# Design review: a minibinder for a bacterial DUF615 domain-containing protein

The site on this bacterial DUF615 domain-containing protein posed a problem of mixed chemistry. Its largely helical surface carried lysines, arginines and glutamates among alanines, isoleucines and a tyrosine, so a binder had to cover nonpolar surface while leaving charged groups with partners or water.

Target sequence: MRDDHGPDDESRQPEELKKSKTMRKKEMLELQKLGERLIDLPASYLKKSGIPGELLEAVLAAKKISTFGARKRQRQYIGAIMREVDPDLIRRTLDEFGQTAMK

Starting 90-residue minibinder: MSEKFRTLYRLYRKFLRLVRASDAEGALEVQDQFDEALIEYFPNFEEVDPETLRAIRELLRLFEQAVLKLLYIVKKEKKKKKKKKKKKKQ

The two are predicted to dock like this:
Amino acid sequence: MRDDHGPDDESRQPEELKKSKTMRKKEMLELQKLGERLIDLPASYLKKSGIPGELLEAVLAAKKISTFGARKRQRQYIGAIMREVDPDLIRRTLDEFGQTAMK
Amino acid sequence: MSEKFRTLYRLYRKFLRLVRASDAEGALEVQDQFDEALIEYFPNFEEVDPETLRAIRELLRLFEQAVLKLLYIVKKEKKKKKKKKKKKKQ
């Protein structure tokens, strides 16, 4: 977020407050989508991948649960976990699987 | 915020009670209520303070565990019905 209001900026640390509302929503959605991609990977690969334990269990649960309502909640839960996960670890996990699957 | 979370927590508790009572139909209805309330109350996790988000994340973890218990119960009931059908055919 830009600062388009303050003539005095010295006391305005929280430019991030205005900037972050739309940007944080996009970032959270991108993190959620990244985590959701794990659902499509085989359980055996996921168990070996080294992703954090809570995320692993959430993804494995999502694979087992096929009810229509539960899928959206599962995606939101994965999204909440992804706030505290290194997204580059997940990107590497997905990339490594894609390379292995091509073989 | 706190009232919204308490409503979700009550729905989780109701869901868990129904699962423990093997009331799959009631549990599924409450699951739908929980999921609708979650989206209505917390549509944007980025707008939630970190402490509240941490509580929601834990509640969602607990809910998923209860759903897995429900699936186990439903699978066992389906196996029992298949056994009864095979016995009747004999």

All structures and binding effects described here came from computation rather than measurement. Each trial edited the binder and was compared with the parent sequence, meaning the best design up to that point.

## Trial 1: D35N

D35N removed the charge from an aspartate in the binder's second helix that lay against target R73 and formed a salt bridge with it. The edit was predicted to be very damaging, and no reliable complex emerged. Because asparagine is about the same size, the lost charge was the likely cause.

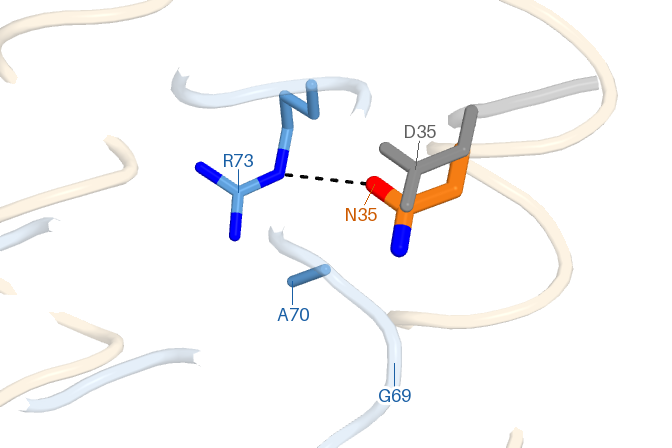
D35N is shown with target G69, A70 and R73, with the old side chain gray, the new one orange and target residues blue. Throughout, dashed lines are the polar contacts of just the one model drawn; only those that persist from model to model count as bonds in the text.

## Trial 2: D35I, I39G, F63L and L71Q

This trial combined D35I and F63L, both at contacts with target R73, with I39G and L71Q, where the old residues touched target K72 and K64, respectively. Predicted affinity was far lower, and the binder's placement became uncertain. Losing the salt bridge may have been enough, although the other edits could have contributed.

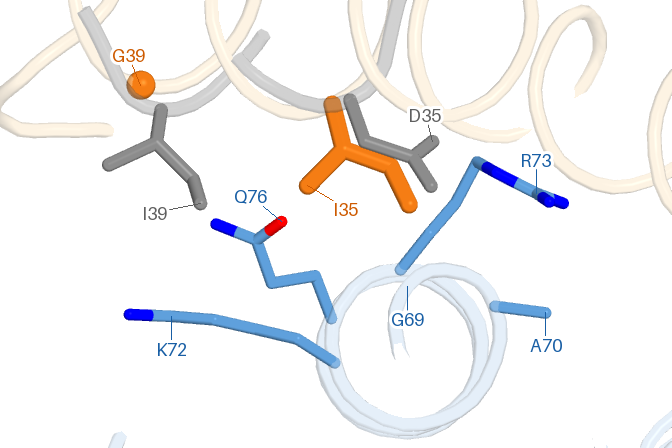
D35I and I39G are overlaid on the parent's pose beside target G69, A70, K72, R73 and Q76.

## Trial 3: L71Q

L71Q alone put an amide in place of a third-helix leucine that rested on target K64. It was expected to reduce affinity. The glutamine hydrogen-bonded to the backbone of target K64 and S66 and touched F68, while binder E64 reached target Q74. However, binder V67 and L68 both lost contact with target I65. The new hydrogen bonds probably did not repay the lost nonpolar packing.

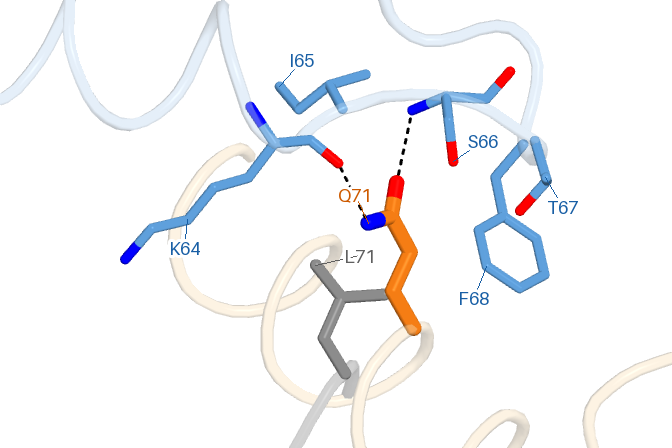
L71Q is shown with target K64, I65, S66, T67 and F68.

## Trial 4: R61I and E64S

R61I and E64S shortened two charged third-helix residues that leaned on target Y77. The result was a large predicted loss, with no dependable binding arrangement. Long side chains may have been needed to cover the tyrosine, but neither edit was tested alone.

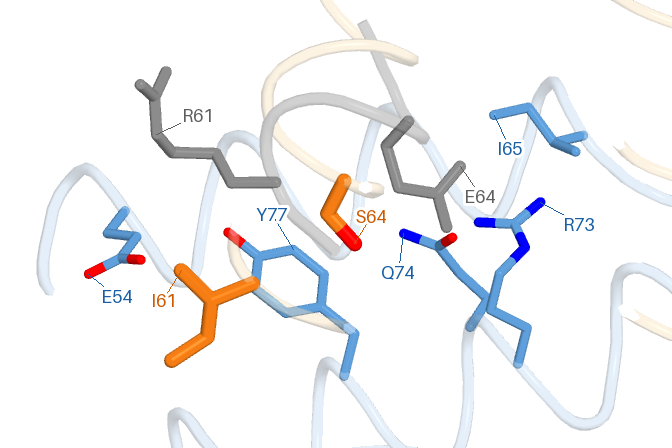
R61I and E64S appear with target E54, I65, R73, Q74 and Y77.

## Trial 5: L38I and F42Y

L38I reshaped a second-helix leucine lying against target R73, and F42Y added a hydroxyl to a loop residue that grazed target Q76. Together they were predicted to diminish binding. Both new residues only brushed Q76, and binder position 38 no longer packed against R73. That missing contact was a plausible cause, though the edits were not separated.

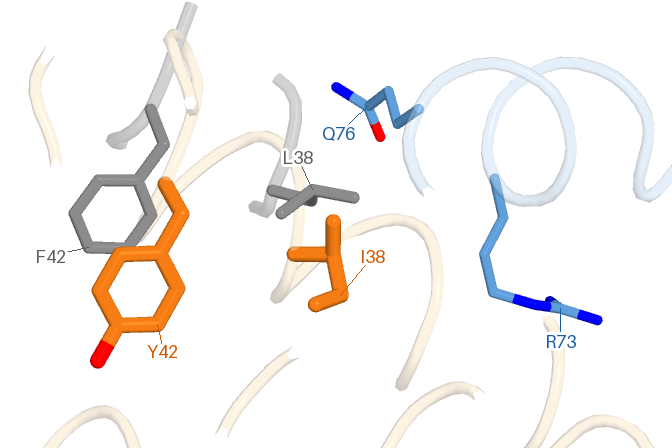
L38I and F42Y are shown beside target R73 and Q76.

## Trial 6: L38T

L38T replaced the same leucine beside target R73 with a smaller, polar residue. Predicted affinity was much lower, and the complex could not be modelled with confidence. Like isoleucine, threonine branches close to the backbone, so leucine's shape and reach may have mattered along with its hydrophobicity.

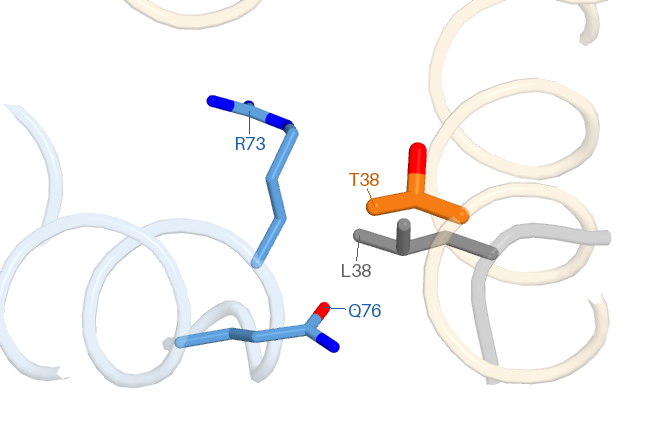
L38T appears with target R73 and Q76.

## Trial 7: F45W

F45W enlarged an aromatic loop residue seated on target Q76 and A80. The edit was expected to reduce affinity sharply. No trustworthy pose remained to explain why, but the larger indole may not have fitted the space.

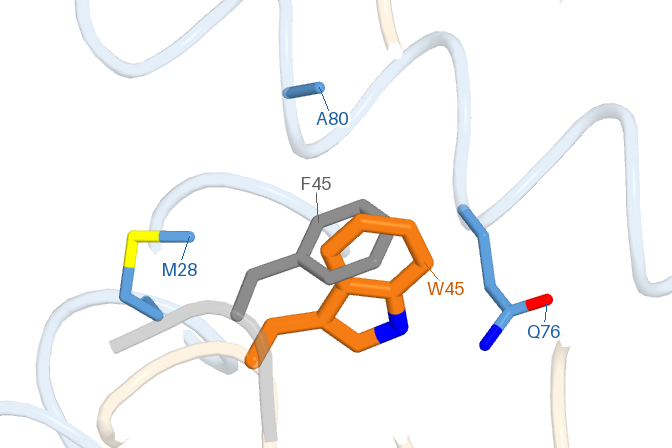
F45W is overlaid on the parent's pose with target M28, Q76 and A80.

## Trial 8: R57E

R57E reversed the charge of a third-helix arginine that formed salt bridges with target E54 and E84 and touched Y77 and I81. A large predicted loss followed, leaving the binding mode unresolved. A carboxylate between two target glutamates probably turned attraction into repulsion.

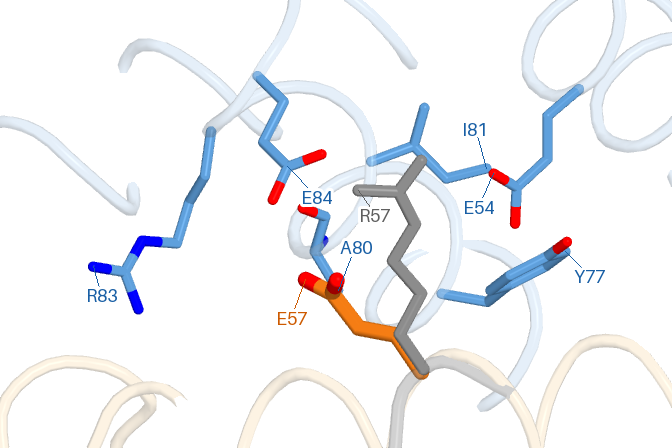
R57E is overlaid on the parent's pose among target E54, Y77, A80, I81, R83 and E84.

## Trial 9: E47R, L53I, R57L and E64Y

E47R changed a loop residue that skimmed target K21. In the third helix, L53I and E64Y altered contacts with target R83 and Y77, respectively, and R57L replaced the partner of target E54 and E84. The set was predicted to be severely damaging and gave no convincing complex. Removing the arginine's salt bridges was a likely contributor, though its share was unknown.

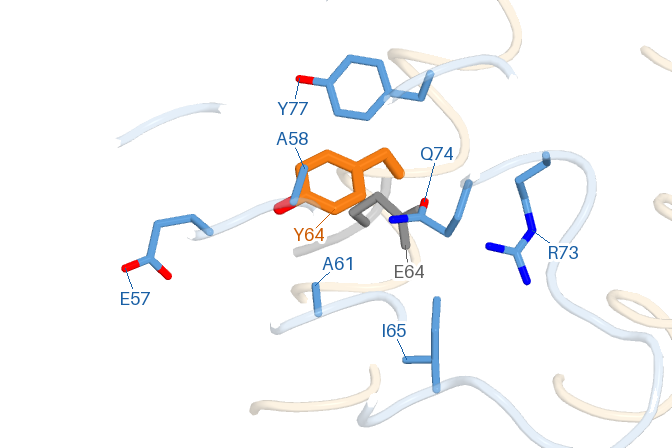
E64Y is shown with target E57, A58, A61, I65, R73, Q74 and Y77.

## Trial 10: Q31E, E46L, L53F and F63T

Q31E and F63T changed residues that met target R73 through a hydrogen bond and packing, respectively. E46L replaced a loop contact with target R24 and K25, and L53F enlarged a contact with target R83. Predicted affinity was lower. With the pose uncertain, the contacts could not show which edit was responsible.

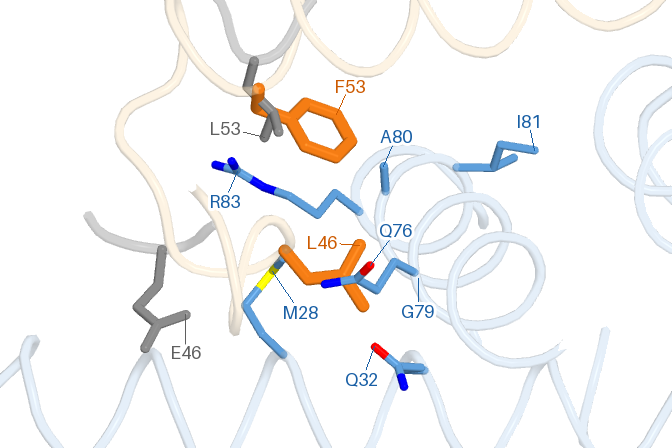
E46L and L53F are overlaid on the parent's pose with target M28, Q32, Q76, G79, A80, I81 and R83.

## Trial 11: L38Q and F63W

L38Q and F63W altered two hydrophobic neighbours of target R73, making one polar and the other bulkier. The pair was predicted to diminish binding greatly, and the binder had no reliable placement. Either edit could have disturbed the fit around the arginine.

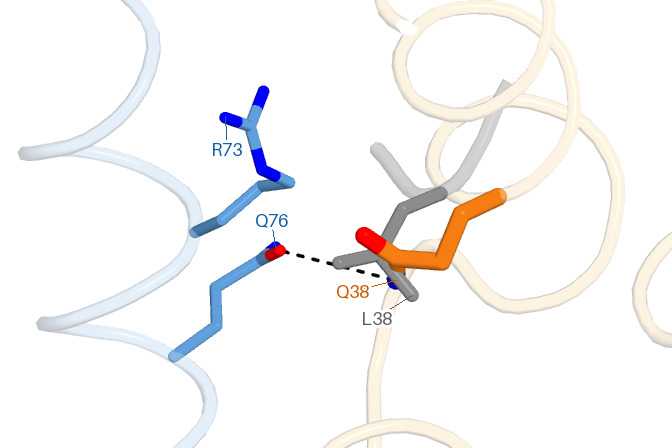
L38Q is shown beside target R73 and Q76.

## Trial 12: F63N

F63N exchanged the third-helix ring against target R73 for a small amide. This was predicted to be highly damaging, with no credible complex. An aromatic face can shelter an arginine's chain and interact with its charge, and asparagine probably did neither well. The starting design remained the parent sequence.

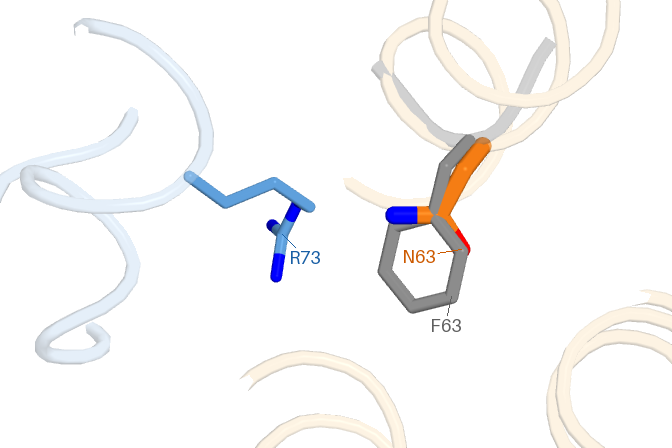
F63N appears with target R73.

## Trial 13: E47L and V67T

E47L made the loop residue at the edge of target K21 nonpolar, while V67T added polarity to a third-helix contact with target I65. The pair was expected to enhance affinity, and both edits entered the parent sequence.

The leucine packed against K21, and the threonine kept the I65 contact while hydrogen-bonding to target R73. Binder E64 traded its contact with target Y77 for packing and a hydrogen bond with target Q74, and binder L68 left I65. Threonine may have helped by adding a polar partner within a valine-like shape, but the leucine's packing could also have explained the gain.

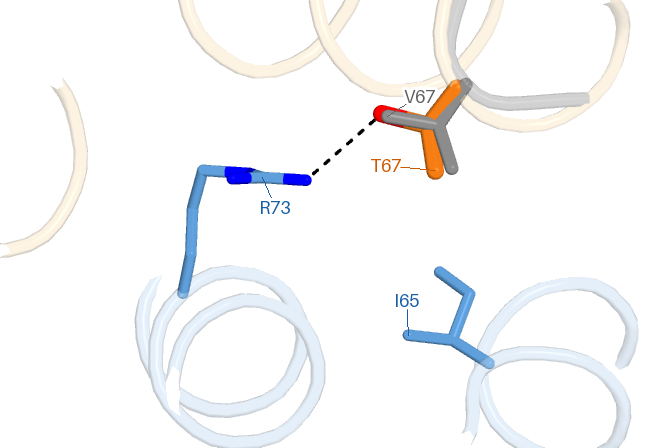
V67T is shown with target I65 and R73.

## Trial 14: I39Q

I39Q replaced a second-helix isoleucine resting on target K72. It was predicted to boost binding and was carried forward. Glutamine preserved that contact and added a hydrogen bond to target Q76. This apparently outweighed contacts lost in the binder's loop, where F45, E46 and L47 parted from target M28, R24 and K21, respectively.

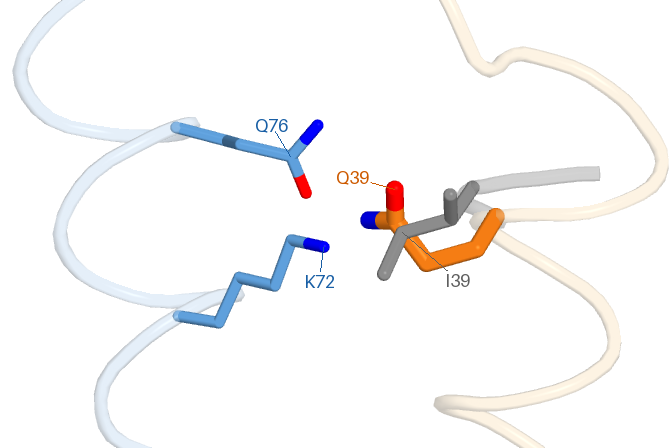
I39Q appears with target K72 and Q76.

## Trial 15: F42Y, E46M, L53F and I56A

In the loop, F42Y changed a glancing contact with target Q76, and E46M replaced a glutamate then lying on target K25 and M28. In the third helix, L53F enlarged the residue against target R83, and I56A trimmed one with no persistent target contact. The combination was predicted to be advantageous, and all four edits were kept.

Methionine spread over target M28, G79, A80 and R83, and its backbone hydrogen-bonded to R83. Phenylalanine covered A80 and R83, while binder Y42 and A56 stayed peripheral. Binder L47 gained target K25 and binder E64 regained target Y77, but binder R57 lost target Y77 and I81, and binder L71 lost target I65. Broader packing around A80 and R83 was the likeliest benefit, although no edit was isolated.

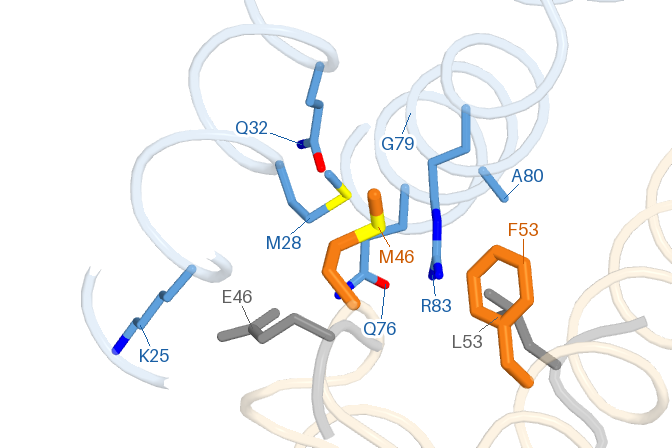
E46M and L53F are shown with target K25, M28, Q32, Q76, G79, A80 and R83.

## Trial 16: R54Q and L71Q

R54Q neutralized a third-helix residue with no lasting target contact, and L71Q replaced the leucine on target K64. The outcome was a predicted loss, so neither was kept.

Binder Q54 made no steady contact, whereas Q71 hydrogen-bonded to target K64 and S66 and touched I65. Binder Q31 gained a hydrogen bond to target T67, and binder R57 recovered target Y77 and I81, but binder M46 and E64 lost target A80 and Y77, respectively. As in trial 3, added hydrogen bonds may not have covered the cost of stripping water from an amide, though R54Q could also have mattered.

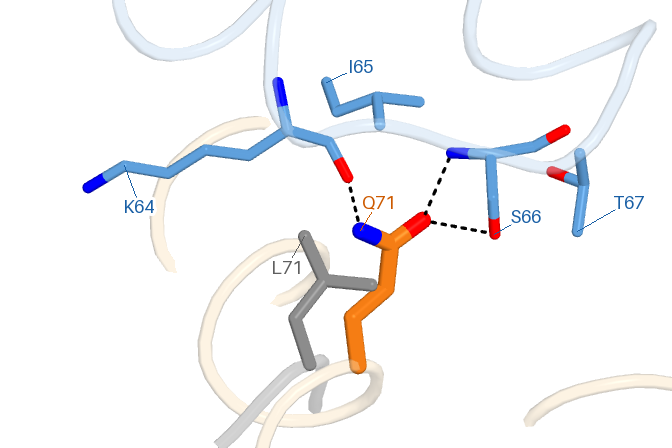
L71Q appears with target K64, I65, S66 and T67.

## The combined edits: I39Q, F42Y, E46M, E47L, L53F, I56A and V67T

The best design came from trial 15. Its predicted affinity was far higher than that of the starting design, and its interface was modelled with confidence.

Final sequence: MSEKFRTLYRLYRKFLRLVRASDAEGALEVQDQFDEALQEYYPNFMLVDPETFRAARELLRLFEQATLKLLYIVKKEKKKKKKKKKKKKQ

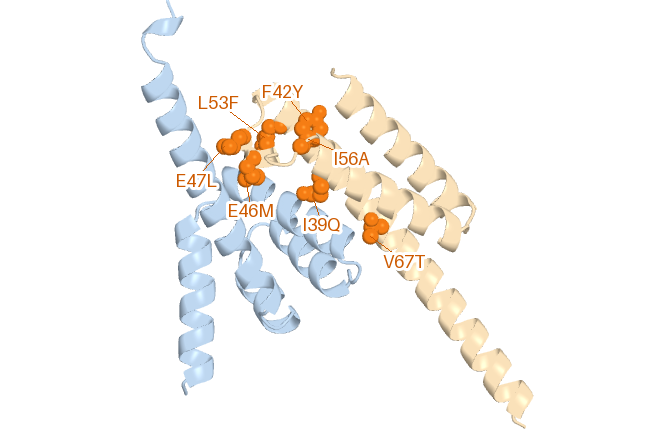
The final complex is shown with the target pale blue, the binder pale orange and side chains that differ from the start as orange spheres.

## What the predictions favored

The predictions favored matched charges surrounded by close packing. Target R73 was best served by an aspartate at binder position 35, with binder F34, L38, L60 and F63 around it. Target E54 and E84 called for a positive partner, binder R57, while binder L60, R61 and E64 covered target Y77.

Around those anchors, the favored binder had glutamine at 39 to reach target Q76, and nonpolar F45, M46 and F53 around target A80. It also carried L47 against target R24 and K25, T67 against target I65, and L71 against target K64. Support for binder M46, L47, F53 and T67 came only from combined edits.

The predictions argued against neutralizing binder D35, reversing the charge of R57, placing small polar residues at 38 or 63, enlarging F45 to tryptophan, or shortening R61 and E64 together. They also disfavored glutamine at binder position 71, despite the hydrogen bonds it made.